# A nanobody against a bacterial BtpA/SgcQ family protein

The target was a bacterial protein of the BtpA/SgcQ family, possibly a single domain of it, and the binder was a nanobody (VHH). Residues are numbered sequentially along each chain, not by an antibody scheme.

Target sequence: MLAQRAVREARLLRDSGFDAIIVENMHDRPYIHGRQPPQTVAAMTRVAEEVATAIEIPLGVQVLSGGEREAIAIAQAVEAQFIRCENFVYAHVADEGLLAEAVAGSLLRYRREIGATDVRIMCDIRKKHASHAITGDLTIEDCAHTAEFCGADGLIVTGNFTGDATDPGDVERVSAAVGVPTWVGSGVEPSQLGTLFGHADALIVGSWIKEGGLWSNAPDPARCAEIVAEAERVRR

Starting nanobody: EVKLVESGGGLVQPGGSLRLSCAASGSSLIYNWMGWYRQTPGKQRDLVADIDKDGDTFYGDSVKGRFTISRDNTKNTVYLQMNSLKPEDTAVYYCYGIDENPKAYWGQGTQVTVSS

Predicted starting complex, target first:
Amino acid sequence: MLAQRAVREARLLRDSGFDAIIVENMHDRPYIHGRQPPQTVAAMTRVAEEVATAIEIPLGVQVLSGGEREAIAIAQAVEAQFIRCENFVYAHVADEGLLAEAVAGSLLRYRREIGATDVRIMCDIRKKHASHAITGDLTIEDCAHTAEFCGADGLIVTGNFTGDATDPGDVERVSAAVGVPTWVGSGVEPSQLGTLFGHADALIVGSWIKEGGLWSNAPDPARCAEIVAEAERVRR
Amino acid sequence: EVKLVESGGGLVQPGGSLRLSCAASGSSLIYNWMGWYRQTPGKQRDLVADIDKDGDTFYGDSVKGRFTISRDNTKNTVYLQMNSLKPEDTAVYYCYGIDENPKAYWGQGTQVTVSS
Repeated sequence: MLAQRAVREARLLRDSGFDAIIVENMHDRPYIHGRQPPQTVAAMTRVAEEVATAIEIPLGVQVLSGGEREAIAIAQAVEAQFIRCENFVYAHVADEGLLAEAVAGSLLRYRREIGATDVRIMCDIRKKHASHAITGDLTIEDCAHTAEFCGADGLIVTGNFTGDATDPGDVERVSAAVGVPTWVGSGVEPSQLGTLFGHADALIVGSWIKEGGLWSNAPDPARCAEIVAEAERVRR
Repeated sequence: EVKLVESGGGLVQPGGSLRLSCAASGSSLIYNWMGWYRQTPGKQRDLVADIDKDGDTFYGDSVKGRFTISRDNTKNTVYLQMNSLKPEDTAVYYCYGIDENPKAYWGQGTQVTVSS
């Protein structure tokens, strides 16, 4: 049942013209922070494998909350191309509590240990659903530099909450500060694409392509087609 | 020009049945996806059901077990058999399709009214 729905949604997104897909456990709310149970890893591995078999565009994995080790292990097992990591550098206070430890050092060592060196780690800086007052003396450029220095394969800029528009100025500052790709991770709508693609290398679209713009709904085929068409127009 | 034309809507009593159809005209393109959305006044559009070119189907939770989607690729037509209709099923039903380019198409909608 879950795998069948995931494969249908992945095929719809691929057929709508999206360049890549991220599989995540968004519906497991409220999230358990830290080590994820074996049954979560097993279920997500099965879903990710069926998606990977059904589509040939790049596949990413995210395990919420704080399941970056699990995500890399899943990605290796199903030959996915990347993971999304929300806790790469610096501590912060998230809606699930204090996230005191950044994972760059341990995650990179784990990636090498299991032989998953082809799996890219795309890292949120100042992740959404969090307060970043603890690092308030750092600029977004400082955070971006640190993530790149620590070995991030790319950076993700977001707004404050799911669906919130990303500040194009933040995207520009991050893109200018580092040599790795810069992605936008929230609030992407067709009207913003011209501004965002001026500085971002990729845009993650979540809520807007869902029915009624609600993250918990199924993908809306017309919204998917509309945003892809706008992206193609803007990038030329 | 491609057009999606819905038919089969109407007024029916609770517990009754209706069969919607939607034909694509003006194109010989293969439709990767065909399906149905519905919308009630003041509410957001809901996915009812869709079907891909290989016959794999999806149903919204509120209609699963009561509605059946099918397609005839030789006629570029999608059908929605609606059984055990409830007043909550009252809506305008919109056909949609995504062709292989990809491009999305919508029909103009057909009214389904379920009332005693």

Every structure and binding outcome described here was predicted by computation, and none was measured.

The starting design lay across two neighboring parts of the target. On a helix near the target's N-terminus, Trp33 of CDR1 rested against Arg8, Arg11, Leu12 and Asp15, and hydrogen-bonded to Asp15. From CDR2, Asp50 formed a salt bridge with the target's Arg8, while Asp52 and Asp56 paired with Arg11. Near the target's other end, Tyr96 and Ile98 of CDR3 and the framework's Tyr37 gathered around Pro221, and the framework's Trp106 touched Ala222.

## I98G

Computed binding went down with I98G in CDR3. Ile98 had packed against the target's Pro221, whereas the glycine variant could not be placed reliably on the target. Removing the side chain probably took away nonpolar surface and made the loop more flexible.

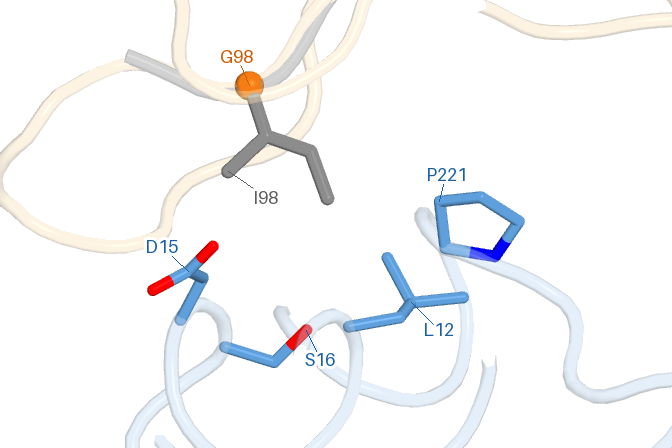
I98G laid onto the earlier design's pose near the target's Leu12 and Pro221, with the old side chain gray, the new residue orange and target residues blue. Each close-up shows one of several predicted models, with close polar atoms joined by dashes; the discussion ignores those that don't recur across predictions.

## T57D

T57D in CDR2 left computed binding essentially unchanged. Neither threonine nor aspartate kept a steady contact with the target, so the added charge had no evident partner. Elsewhere, the binder's Asp15 contact through Asn32 lapsed. The starting design was kept.

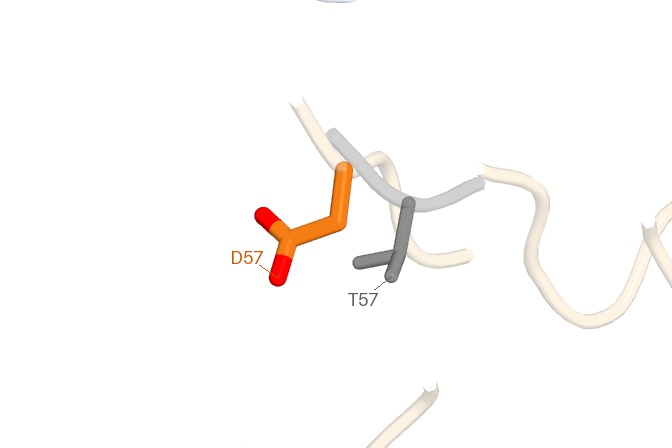
T57D, with no target residue close enough to be drawn.

## N32Y

The CDR1 change N32Y was computed to be roughly neutral. Asn32 had lain against the target's Asp15, but the tyrosine variant gave no dependable pose, leaving the ring's role unknown. The change was not retained.

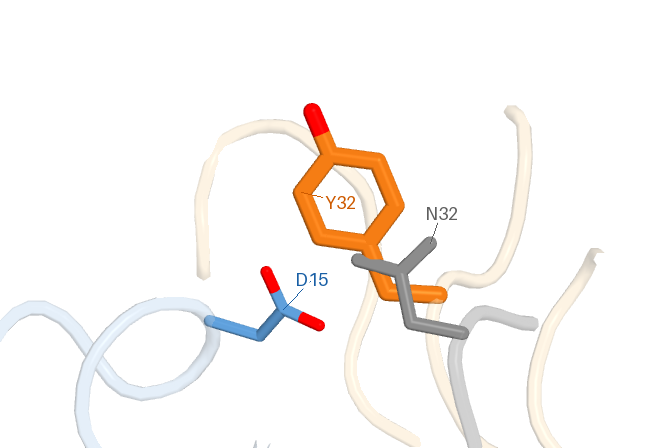
N32Y beside the target's Asp15.

## I98W

I98W was computed to be unfavorable. Isoleucine had met the target's Pro221, and with tryptophan the model settled on no trustworthy arrangement. Since glycine had also fared poorly, this CDR3 position seemed to suit a medium-sized nonpolar side chain.

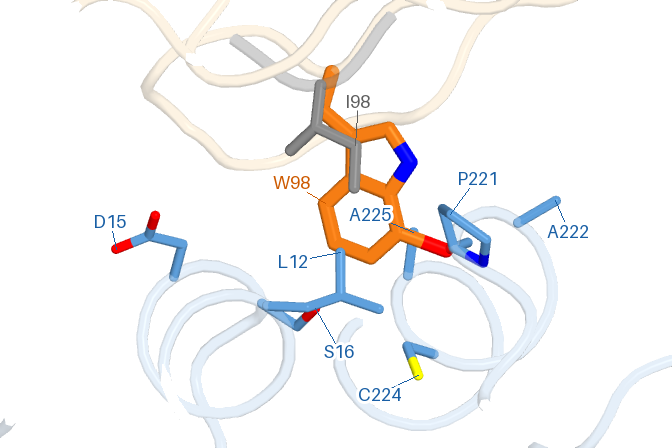
I98W near the target's Leu12, Ser16, Pro221 and Ala225.

## D52K

With D52K in CDR2, computed binding went down. Asp52 had formed a salt bridge with the target's Arg11, and the lysine variant's position on the target was uncertain. Reversing the charge plausibly turned attraction into repulsion beside this arginine-rich helix.

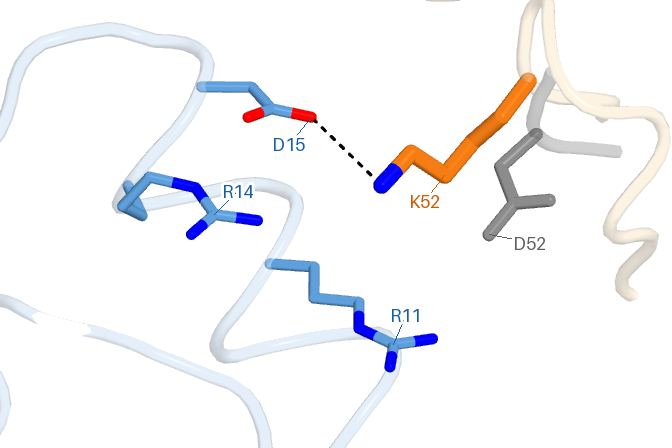
D52K near the target's Arg11, Arg14 and Asp15.

## P102S

Computed binding went up when P102S was introduced in CDR3. Pro102 had simply rested on the target's Ser16. Serine kept that contact and added a hydrogen bond to the backbone of Asp15, although the binder's Ile98 lost touch with Pro221.

Carbonyl groups at the end of a helix often lack hydrogen-bond partners. Serine can donate such bonds and proline cannot, which may explain the gain. This variant became the best design so far.

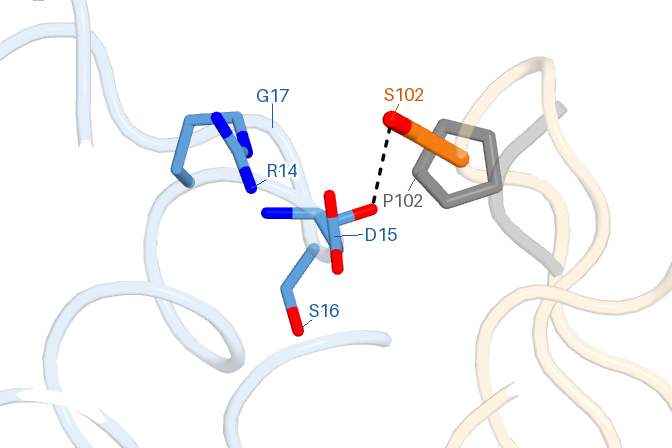
P102S beside the target's Asp15, Ser16 and Gly17.

## D50Q

D50Q, made in CDR2 of the P102S design, was computed to be unfavorable. Asp50 had paired with the target's Arg8, while the glutamine variant yielded no convincing complex. A neutral amide can hydrogen-bond to arginine, but apparently could not stand in for the charged carboxylate.

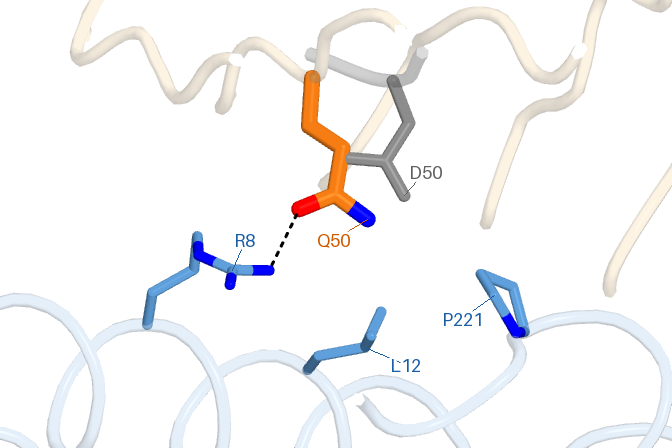
D50Q near the target's Arg8, Leu12 and Pro221.

## F58M

Computed binding held about level after F58M in CDR2. Phe58 had touched the target's Arg8 and Ala218, and methionine reached only Arg8. Meanwhile the binder's Asp56 gained a salt bridge and a backbone hydrogen bond with Arg8. The aromatic ring appeared dispensable, but the change was not adopted.

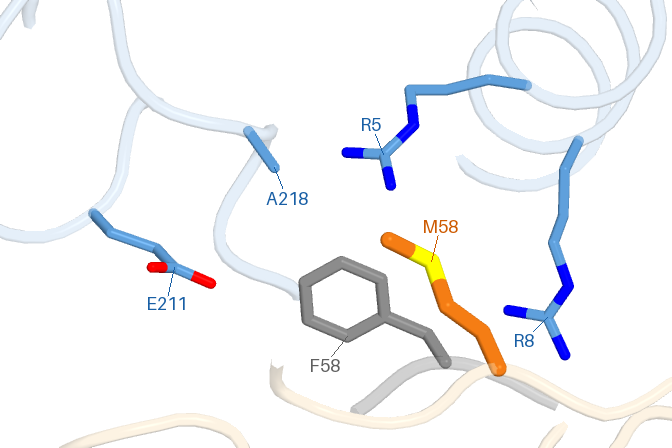
F58M near the target's Arg8 and Ala218.

## Y96F

Y96F in CDR3 sent computed binding sharply up. Tyr96 had packed against the target's Pro221, and phenylalanine contacted both Pro221 and Ala222. The binder's Asp50 also reached Pro221, and Asp56 gained a backbone hydrogen bond with Arg8, while Phe58 left that arginine.

The two rings differ only by a hydroxyl, which is costly to bury without a partner. Removing it probably let the ring sit more comfortably on this nonpolar patch. P102S+Y96F became the best design so far.

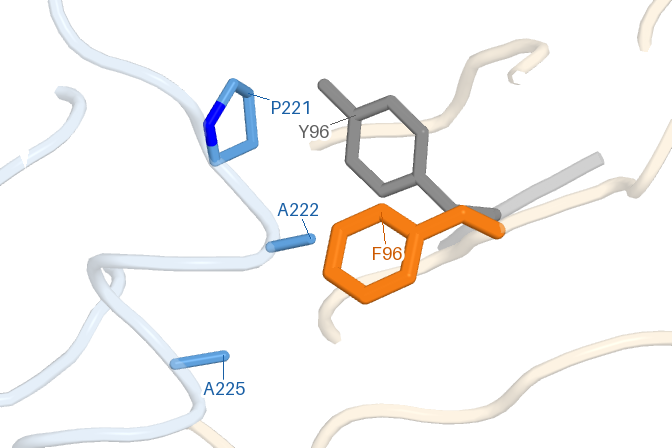
Y96F beside the target's Pro221, Ala222 and Ala225.

## D52K in the P102S+Y96F design

In this background, D52K was computed to be strongly unfavorable. Asp52 had again been paired with the target's Arg11, and again lysine left the binding geometry unresolved. The changes in CDR3 evidently did not make a positive charge tolerable here in CDR2.

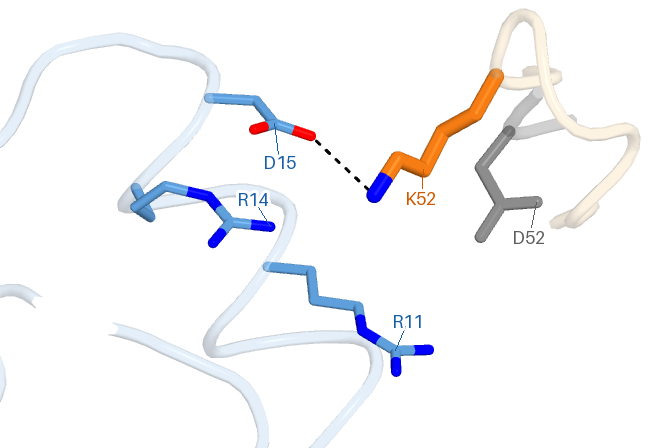
D52K in the P102S+Y96F design, near the target's Arg11, Arg14 and Asp15.

## A104L

The CDR3 change A104L was computed to be favorable. Ala104 had only grazed the target's Ala225, whereas leucine lay across Ala222, Ala225 and Glu226. The binder's Ile98 now met Pro221 and Ala225, and the framework's Arg45 formed a salt bridge with Glu226, though Phe96 gave up Ala222.

Alanines leave a low, nonpolar surface on a helix, and the longer side chain probably filled the space above it. P102S+Y96F+A104L became the best design so far.

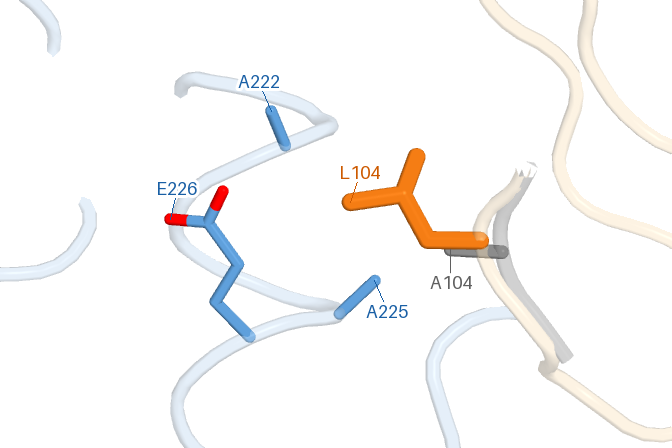
A104L against the target's Ala222, Ala225 and Glu226.

## F58G

F58G made little difference to computed binding and was not kept. Phe58 had rested on the target's Ala218, while glycine only brushed Arg8. The binder's Thr57 gained a backbone hydrogen bond with Arg8, and both Asp52 and Asp56 lost their salt bridges to Arg11. As with methionine, the result suggested that the ring at this CDR2 position contributed little overall.

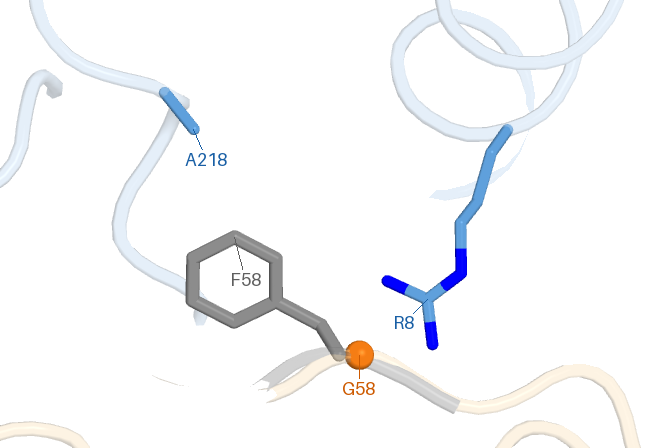
F58G near the target's Arg8 and Ala218.

## W33I

Computed binding went down with W33I in CDR1. Trp33 had spanned the target's Arg8, Arg11, Leu12 and Asp15, but isoleucine touched only Leu12 and Asp15 and made no hydrogen bond. The binder's Asp52 also parted from Arg11 and Asp50 from Pro221, while Thr57 gained a backbone hydrogen bond with Arg8.

An indole offers a broad face for arginine side chains and an NH for a carboxylate. Isoleucine has neither, which likely accounted for the decline.

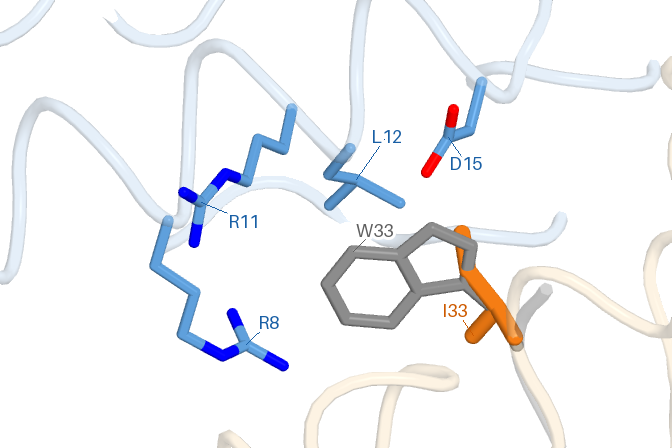
W33I beside the target's Arg8, Arg11, Leu12 and Asp15.

## D50G

For D50G in CDR2, computed binding went down steeply. Asp50 had both paired with the target's Arg8 and touched Pro221, while glycine held no lasting contact. The binder also lost the salt bridges from Arg45 to Glu226 and from Asp52 to Arg11, along with Asp56's backbone hydrogen bond to Arg8, although Phe58 regained that arginine. Together with D50Q, this pointed to the carboxylate as an anchor for the interface.

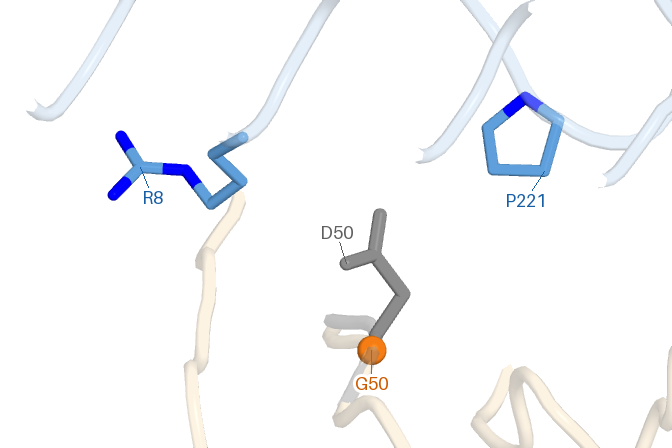
D50G near the target's Arg8 and Pro221.

## I30S

I30S in CDR1 was computed to be about neutral and was set aside. Neither side chain consistently reached the target. The binder's Asp52 and Asp56 nevertheless lost their salt bridges to Arg11, an indirect effect that the contacts did not explain. As with F58G, those pairings could lapse at little predicted cost.

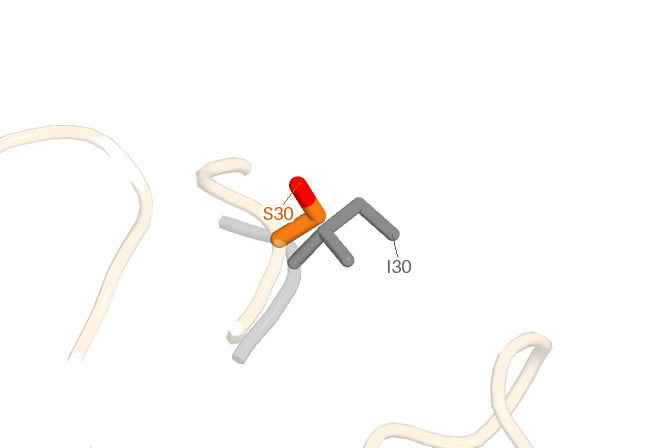
I30S, with no target residue near enough to be shown.

## Y31F

Computed binding stayed much the same with Y31F in CDR1, and tyrosine was retained. Neither ring made steady contact with the target. Unlike at position 96, there was no interface here for the hydroxyl's removal to affect.

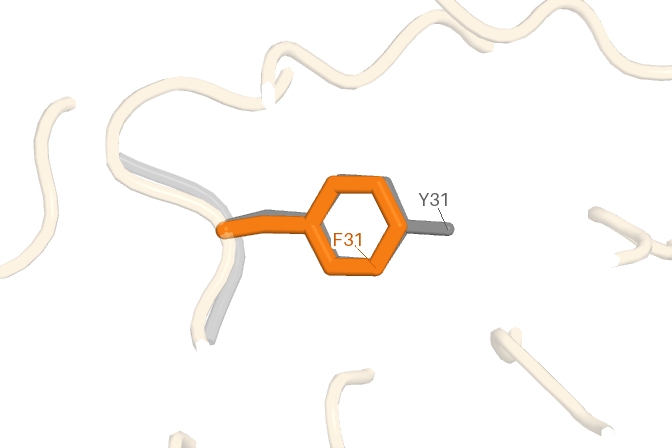
Y31F, with no target residue within drawing range.

## F96L

F96L in CDR3 was computed to be unfavorable. Phe96 had packed against the target's Pro221, whereas leucine touched Ala222 instead. The binder's Leu104 lost Ala222, and Asp52 lost its salt bridge to Arg11. Proline packs well against aromatic faces, so the comparison with tyrosine and leucine suggested a preference for a ring without a polar tip.

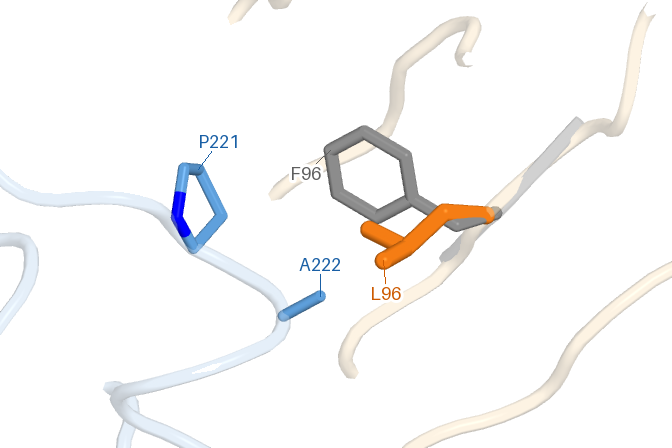
F96L beside the target's Pro221 and Ala222.

## The resulting design

The best design overall was P102S+Y96F+A104L, with every retained change in CDR3. Its computed binding was far above that of the start, and its interface was predicted with confidence.

Final nanobody: EVKLVESGGGLVQPGGSLRLSCAASGSSLIYNWMGWYRQTPGKQRDLVADIDKDGDTFYGDSVKGRFTISRDNTKNTVYLQMNSLKPEDTAVYYCFGIDENSKLYWGQGTQVTVSS

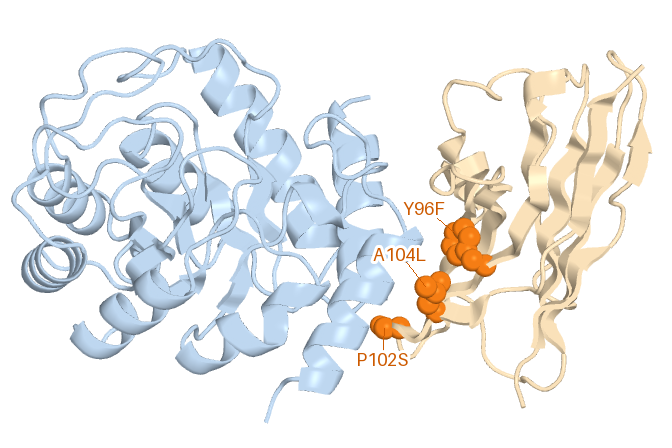
The whole final complex, with the target pale blue, the binder pale orange and the side chains that differ from the start as orange spheres.

## What the target wants from a binder

On the target's N-terminal helix, the predictions favored acidic side chains and a broad aromatic ring. The binder's Asp50 anchored Arg8, Asp52 and Asp56 faced Arg11, and Trp33 covered the helix while hydrogen-bonding to Asp15. At the helix end, a small donor suited position 102, where serine bonded to the backbone of the target's Asp15 and Gly17 in the final model.

Around the target's Pro221, Ala222 and Ala225, the predictions favored well-fitted nonpolar side chains: phenylalanine at binder position 96, isoleucine at 98 and leucine at 104. The framework's Tyr37, Arg45, Leu47 and Trp106 also contacted this region, but were never varied.

The predictions argued against removing the charge at binder position 50, reversing it at 52, shrinking Trp33, placing tyrosine or leucine at 96, or making residue 98 very small or very large. The changes tried at positions 30, 31, 32, 57 and 58 made little computed difference.